# Reading a minibinder's interface with ORF133

The target was the protein ORF133, and the sequence used here may represent just one domain of it.

Target sequence: MKKHEVKDKRRLVKKNGTKVTVINKNDKRITSPSRICCICGEQLSKINYSNGTVLAKEDHIHIQYGSLVYLDMCKNVSNCYKNLKERGELDE

Its binding site combined a helical stretch (K9, L12, V13, K15, N16), a loop segment (S34, R35, I36, C38), and strands with their connecting loop (Y65 through L71). The binder was a helical miniprotein of 67 residues.

Starting binder sequence: MSEEEEFRELVREIVRTVLRELGVPDEVINEQQELVLRSFPPGMPPEEKERKLEENVRELRRRFRRQ

Co-folded model of the target and the binder:
Amino acid sequence: MKKHEVKDKRRLVKKNGTKVTVINKNDKRITSPSRICCICGEQLSKINYSNGTVLAKEDHIHIQYGSLVYLDMCKNVSNCYKNLKERGELDE
Amino acid sequence: MSEEEEFRELVREIVRTVLRELGVPDEVINEQQELVLRSFPPGMPPEEKERKLEENVRELRRRFRRQ
């Protein structure tokens, strides 16, 4: 995947959302322990094992399409580039 | 890219992410993407697209839920 294709995909996902929420690392407002970045696959949520609650593992953007459908992606595109490069999925 | 092609690509991304979060392998994800896209004939009204998308996502989560 080329860098401009990463940017285009991030734009497509964000553009079509009905609600876009910025989630900072350690935010406890989230309930899903299985959030992943739809661009690069980065794990975006985790379980706090001391009390069984869910929190944001990384800064991310939560994009909703109506009430039940959503996608998540890394807040910064540079994190997507880093992760894709580490997996050999970023051209150049 | 037309609005219809953008919507189809968005559906592909949603299905892929939902199923990856459930641990479904890529081969199965590719099959499910094509099946879900069949629910969206050209010219579907936006309200119906939203309802149908929610229905498909709910069904995918039910079908592939981990035990």
């Amino acid at each position: 995947m080329k860098k401009h294709e990463v940017k285009d995909k991030r734009r497509l996902v964000k553009k079509n959302g009905t609600k876009v929420t910025v989630i900072n690392k350690n935010d406890k407002r989230i309930t899903s322990p299985s959030r992943i970045c739809c661009i690069c696959g980065e794990q975006l949520s985790k379980i706090n094992y001391s009390n069984g609650t869910v929190l944001a593992k990384e800064d991310h953007i939560h994009i909703q399409y109506g009430s039940l459908v959503y996608l998540d992606m890394c807040k910064n595109v540079s994190n997507c580039y880093k992760n894709l490069k580490e997996r050999g999925e970023l051209d150049e | 890219m037309s609005e219809e092609e953008e919507f189809r690509e968005l559906v592909r991304e949603i299905v892929r992410t939902v199923l990856r979060e459930l641990g479904v392998p890529d081969e199965v994800i590719n099959e499910q993407q094509e099946l879900v896209l069949r629910s969206f004939p050209p010219g579907m009204p936006p309200e119906e697209k939203e309802r149908k998308l929610e229905e498909n996502v709910r069904e995918l989560r039910r079908r592939f839920r981990r035990q």

Binder helix 1 lay across all three regions, while helix 3 ran along target G66 through V69. All structures and binding outcomes here were computed from models, not measured. Each variant was built on the working design, the best one up to that point, and compared with it. Changes always refer to binder residues.

## Helices 1 and 3 around target Y65

Engineered into the starting design, L10→A and E50→D were predicted to loosen binding greatly. Binder L10, on helix 1, had rested against target N16 and Y65, and E50, on helix 3, against target G66. Both replacements were shorter and may have fallen short of those partners, but the model could not place the variant reliably.

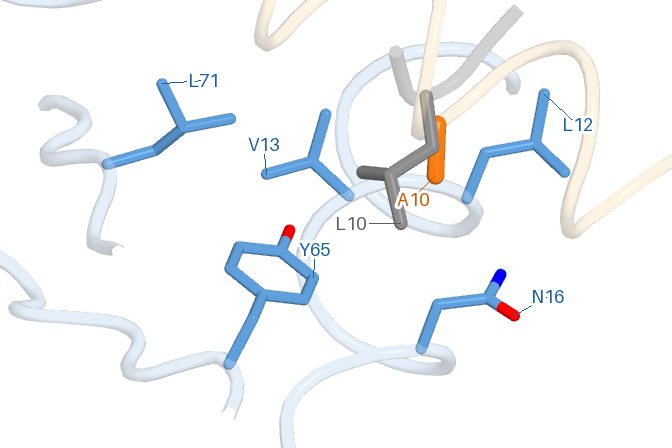
L10→A near target L12, N16 and Y65, with the old side chain gray, the new one orange and target residues blue. These views use one predicted model apiece and draw its polar contacts as dashes; the text counts only contacts that most of the models share.

The binder bearing E6→R and L10→F was expected to engage the target far less tightly. Binder E6, early in helix 1, had touched target L12 and formed a salt bridge with K15. Arginine would face that lysine with a like charge, while phenylalanine added bulk at position 10. No dependable complex emerged to separate these effects.

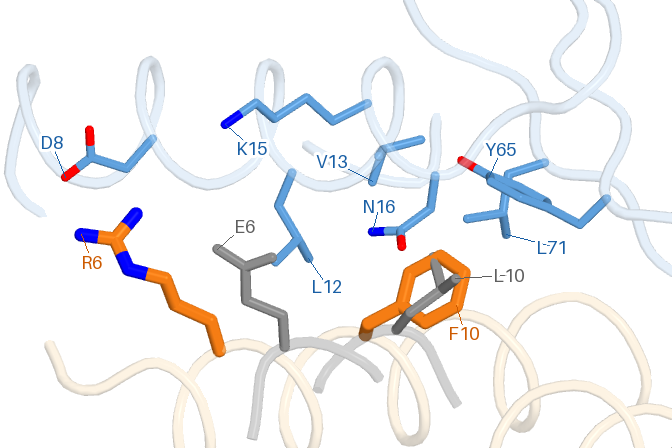
E6→R and L10→F near target L12, K15, N16 and Y65.

For E54→N with R61→E, both on helix 3, the prediction was weaker binding. Binder E54 had hydrogen-bonded to target S67 and touched L68; asparagine instead bonded to the backbone of Y65, L68 and V69. Binder R61 had donated a hydrogen bond to the target L68 backbone, which glutamate could not do, and E61 found no lasting partner. Helix 1 also lost some packing on target L12 and S34, so the new bonds apparently did not cover the losses.

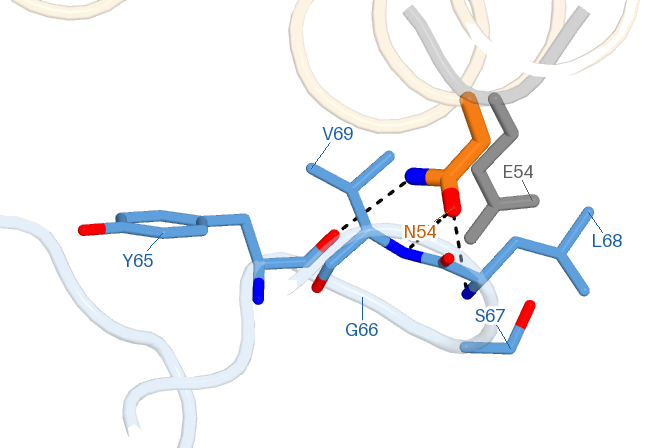
E54→N beside target Y65 through V69.

With L53→Y and R58→Y, the binder was expected to bind much less tightly. On helix 3, L53 had sat against target V69, and R58 had only grazed target L68. The tyrosine rings may have crowded this surface, though the variant's placement was too uncertain to tell.

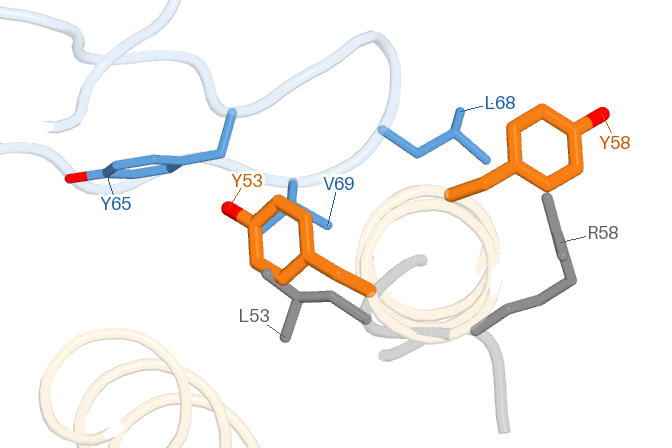
L53→Y and R58→Y near target L68 and V69, with the variant overlaid on the earlier design's pose.

With L10→F and E50→L in place, predicted binding was weaker. Binder F10 kept leucine's partners and also reached target L12 and L71. L50 touched target Y65 instead of G66, while binder I14 lost its hold on Y65. The ring could evidently be accommodated, but may have displaced its neighbor.

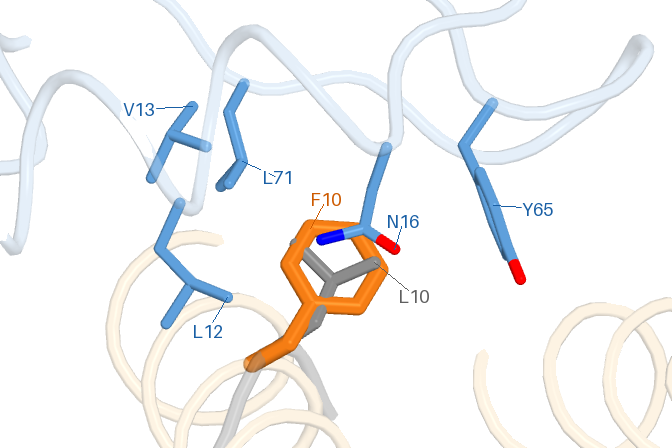
L10→F among target L12, N16, Y65 and L71.

In this binder, E50→Q and R66→P boosted predicted binding greatly. Where E50 had merely leaned on target G66, Q50 hydrogen-bonded to the target Y65 backbone. An amide can donate to a backbone carbonyl, as a charged carboxylate cannot. Position 66, in the binder's tail, had no stable contact before or after, and binder E54 lost its bond to the target S67 backbone. Q50 was the likelier source of the gain, although it was not tested alone. Both changes entered the working design.

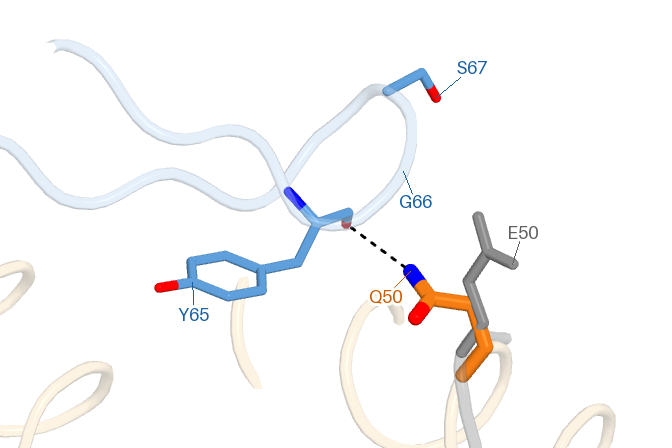
E50→Q beside target Y65, G66 and S67.

## Helix 1 along the target's S34–C38 loop

Introduced into the working design, E21→Q and G23→N tightened modelled binding. Binder E21 had lain against target S34 and I36, close to the similarly charged D72. Glutamine kept the packing, removed that charge and hydrogen-bonded to the S34 backbone, a plausible explanation for the gain. Position 23, in the following loop, stayed clear of the target. Both changes were carried forward.

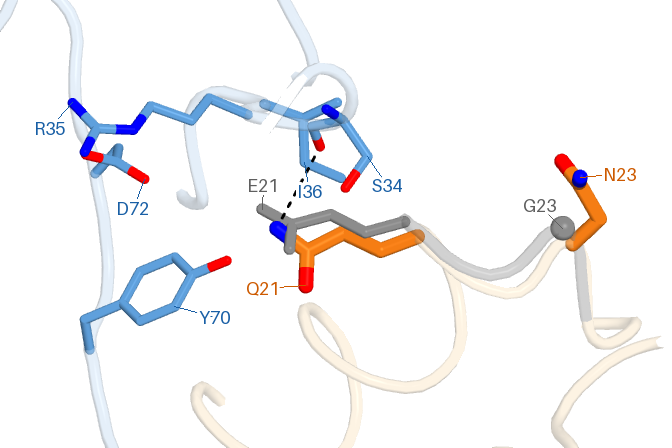
E21→Q and G23→N near target S34, I36 and D72.

The variant carrying T17→I and Q21→S was predicted to engage the target far less tightly. Binder T17, by now packed on target I36 and L71, gave way to an isoleucine that touched C38 and L71. Serine, apparently too short, lost all of Q21's contacts, so neither position held I36. Binder L10 also lost a contact it had acquired with target L12, though E54 regained its S67 backbone bond.

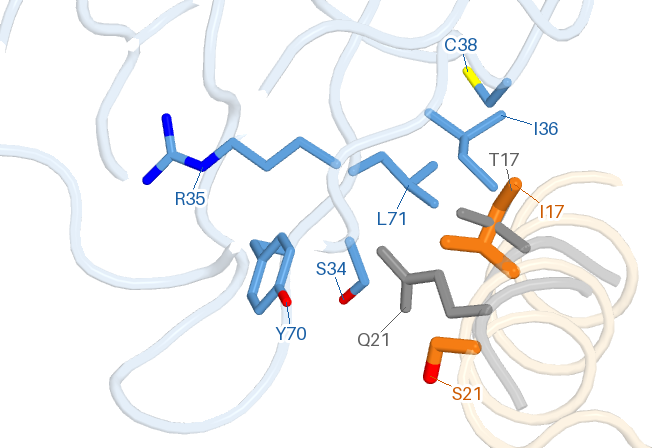
T17→I and Q21→S near target S34, I36, C38 and L71.

For E13→Q with T17→P, computed binding went sharply down. Binder Q13 still touched target K9 but lacked the charge for E13's salt bridge. P17 kept target L71 and lost I36. Proline tends to distort a helix, which might explain why neighboring binder R16 moved from target K9 and lost its bond to the C38 backbone.

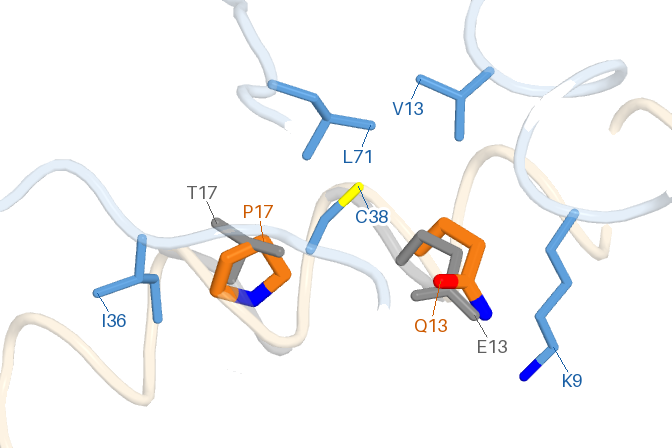
E13→Q and T17→P near target K9, I36 and L71.

With E6→R and Q21→F, the binder was expected to bind far less tightly. These changes removed the groups that had paired with target K15 and the S34 backbone, at opposite ends of helix 1. The model settled on no convincing arrangement, leaving the fit of F21 unknown.

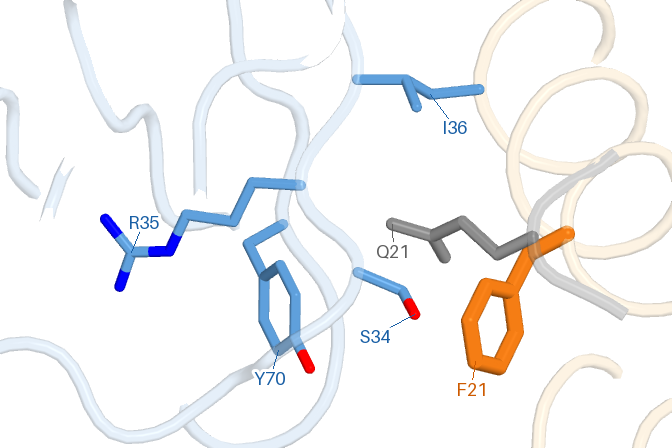
Q21→F near target S34, R35 and I36.

## The target's helix and neighboring hydrophobic patch

With L10→S and I14→F in place, predicted binding was much weaker than for the working design. Binder L10 had packed on target L12, N16 and Y65, and I14, one turn along, on Y65, V69 and L71. A small polar group beside a large ring probably matched this largely nonpolar patch poorly, but no trustworthy pose was available to confirm it.

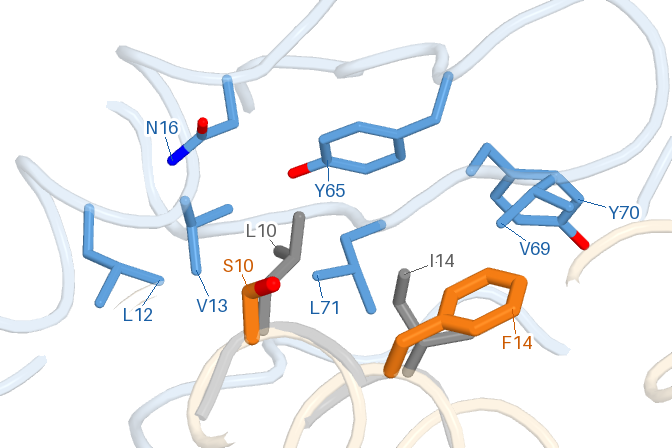
L10→S and I14→F near target L12, Y65, V69 and L71, with the variant superposed on the earlier design's pose.

Together, L10→M and R16→H greatly reduced modelled binding. Binder M10 retained target N16 and Y65 but not L12. Binder R16 had bonded to the target C38 backbone despite lying near the positive K9, whereas the shorter histidine made no persistent contact. Binder T17 lost target I36 too. Removing a like-charge pairing evidently did not make up for these losses.

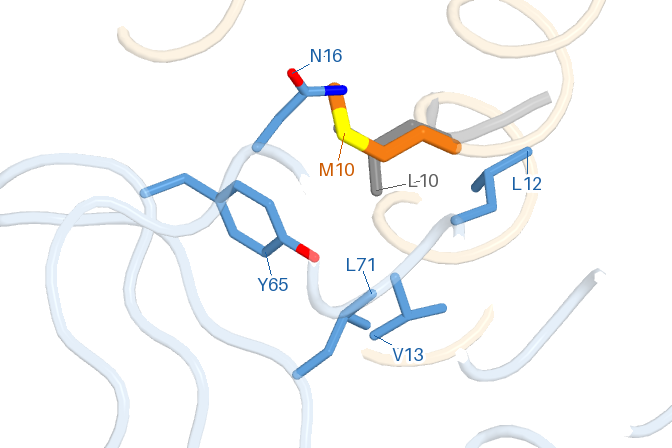
L10→M near target L12, N16 and Y65.

Built into the working design, E6→R and E13→R were predicted to loosen binding severely. The binder's glutamates had formed salt bridges with target K15 and K9, respectively. Reversing both charges probably turned attraction into repulsion, and the variant could not be positioned with confidence.

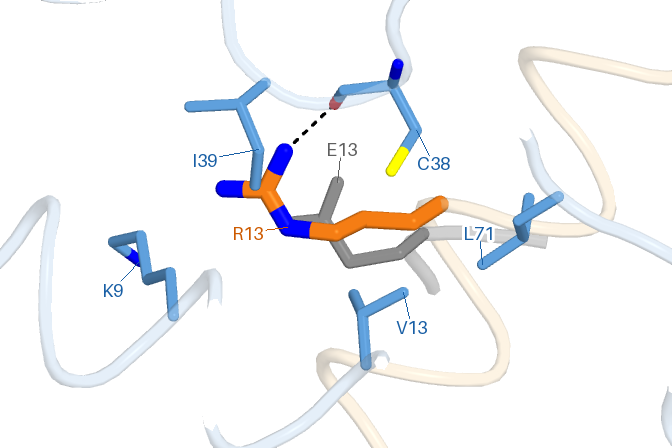
E13→R near target K9, V13 and C38.

The binder bearing E13→D and V57→E was expected to engage the target much less tightly. The shorter D13 preserved the salt bridge with target K9 but not the packing against it. E57, on helix 3, still touched target V69, now setting a charge against a nonpolar side chain. Binder L10, I14 and L53 lost contact with target L12, Y65 and V69, respectively, suggesting a wider disturbance.

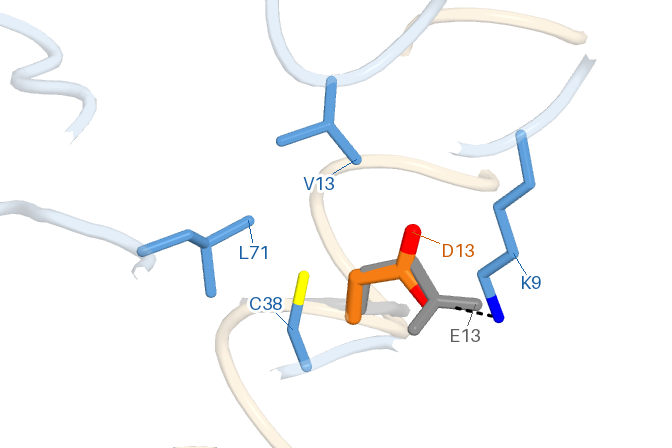
E13→D near target K9 and V13.

The prediction for E6→R with Q21→S was a steep fall in binding. Arginine again replaced the partner of target K15, and serine shortened the side chain that had reached S34 and I36. No reliable pose resulted. S21 had allowed one alongside I17, whereas every variant containing R6 lacked one, casting suspicion on the charge reversal.

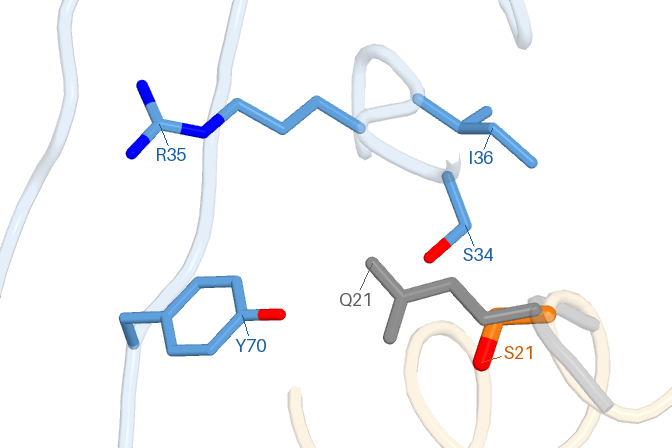
Q21→S near target S34 and I36.

## Helix 2 and the two contact helices

With E27→R and Q33→I, the binder was expected to bind more tightly. Both positions lay on helix 2, without sustained target contact before or after, and binder R16 lost its bond to the target C38 backbone. The contacts did not explain the gain. Both changes joined the working design.

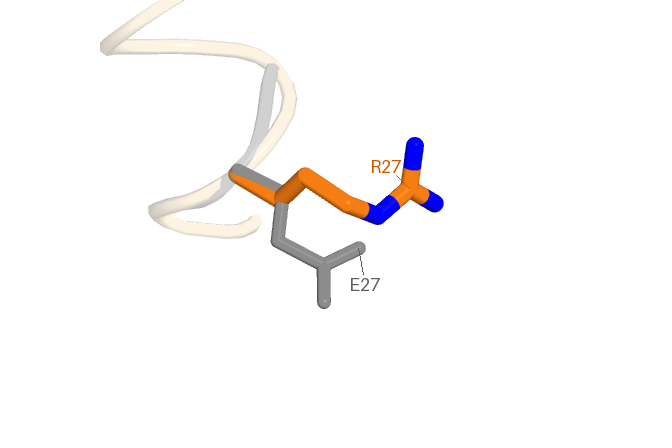
E27→R, with no target residue close enough to be drawn.

With L10→A and R61→N in place, computed binding was weaker. The binder adopted a different pose: A10 touched target V69 instead of N16 and Y65, and N61 left the target L68 backbone to hydrogen-bond with K9 and C38. Shortening a contact residue on both helices 1 and 3 may have left the original orientation poorly anchored.

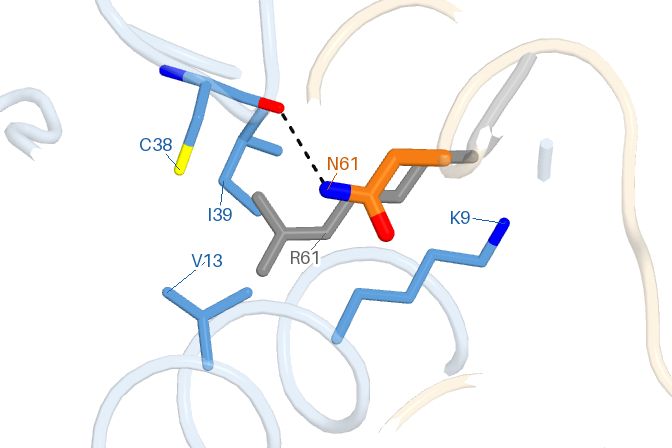
R61→N near target K9 and C38, with the old binder overlaid on the new pose.

## What ORF133 wants from a binder

The best design carried E21→Q, G23→N, E27→R, Q33→I, E50→Q and R66→P. It was predicted to bind far better than the starting design, with a confidently modelled interface.

Final binder sequence: MSEEEEFRELVREIVRTVLRQLNVPDRVINEQIELVLRSFPPGMPPEEKQRKLEENVRELRRRFRPQ

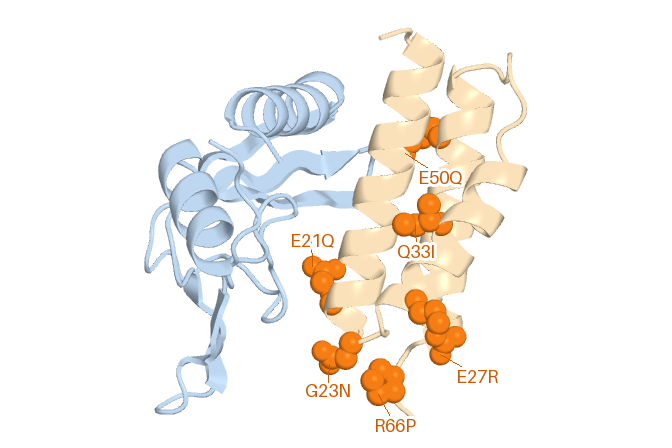
The final complex, with the target pale blue, the binder pale orange and side chains that differ from the start as orange spheres.

Because changes came in pairs, preferences at single positions remained inferences. The predictions favored an aliphatic center on the binder: L10 against target N16 and Y65, I14 against Y65, V69 and L71, and L53 and V57 against V69. Around it, they favored binder glutamates at 6 and 13 facing target K15 and K9, and threonine at 17 against I36 and L71. Long hydrogen-bond donors suited the target's exposed backbone, with binder Q21 reaching S34, Q50 reaching Y65 and R61 reaching L68. Binder R16 and E54 also stayed, though neither needed its original backbone bond.

The predictions argued against positive charges facing the target's lysines, shortened side chains at binder positions 10 and 21, aromatic rings or charge in the aliphatic center, and proline within helix 1.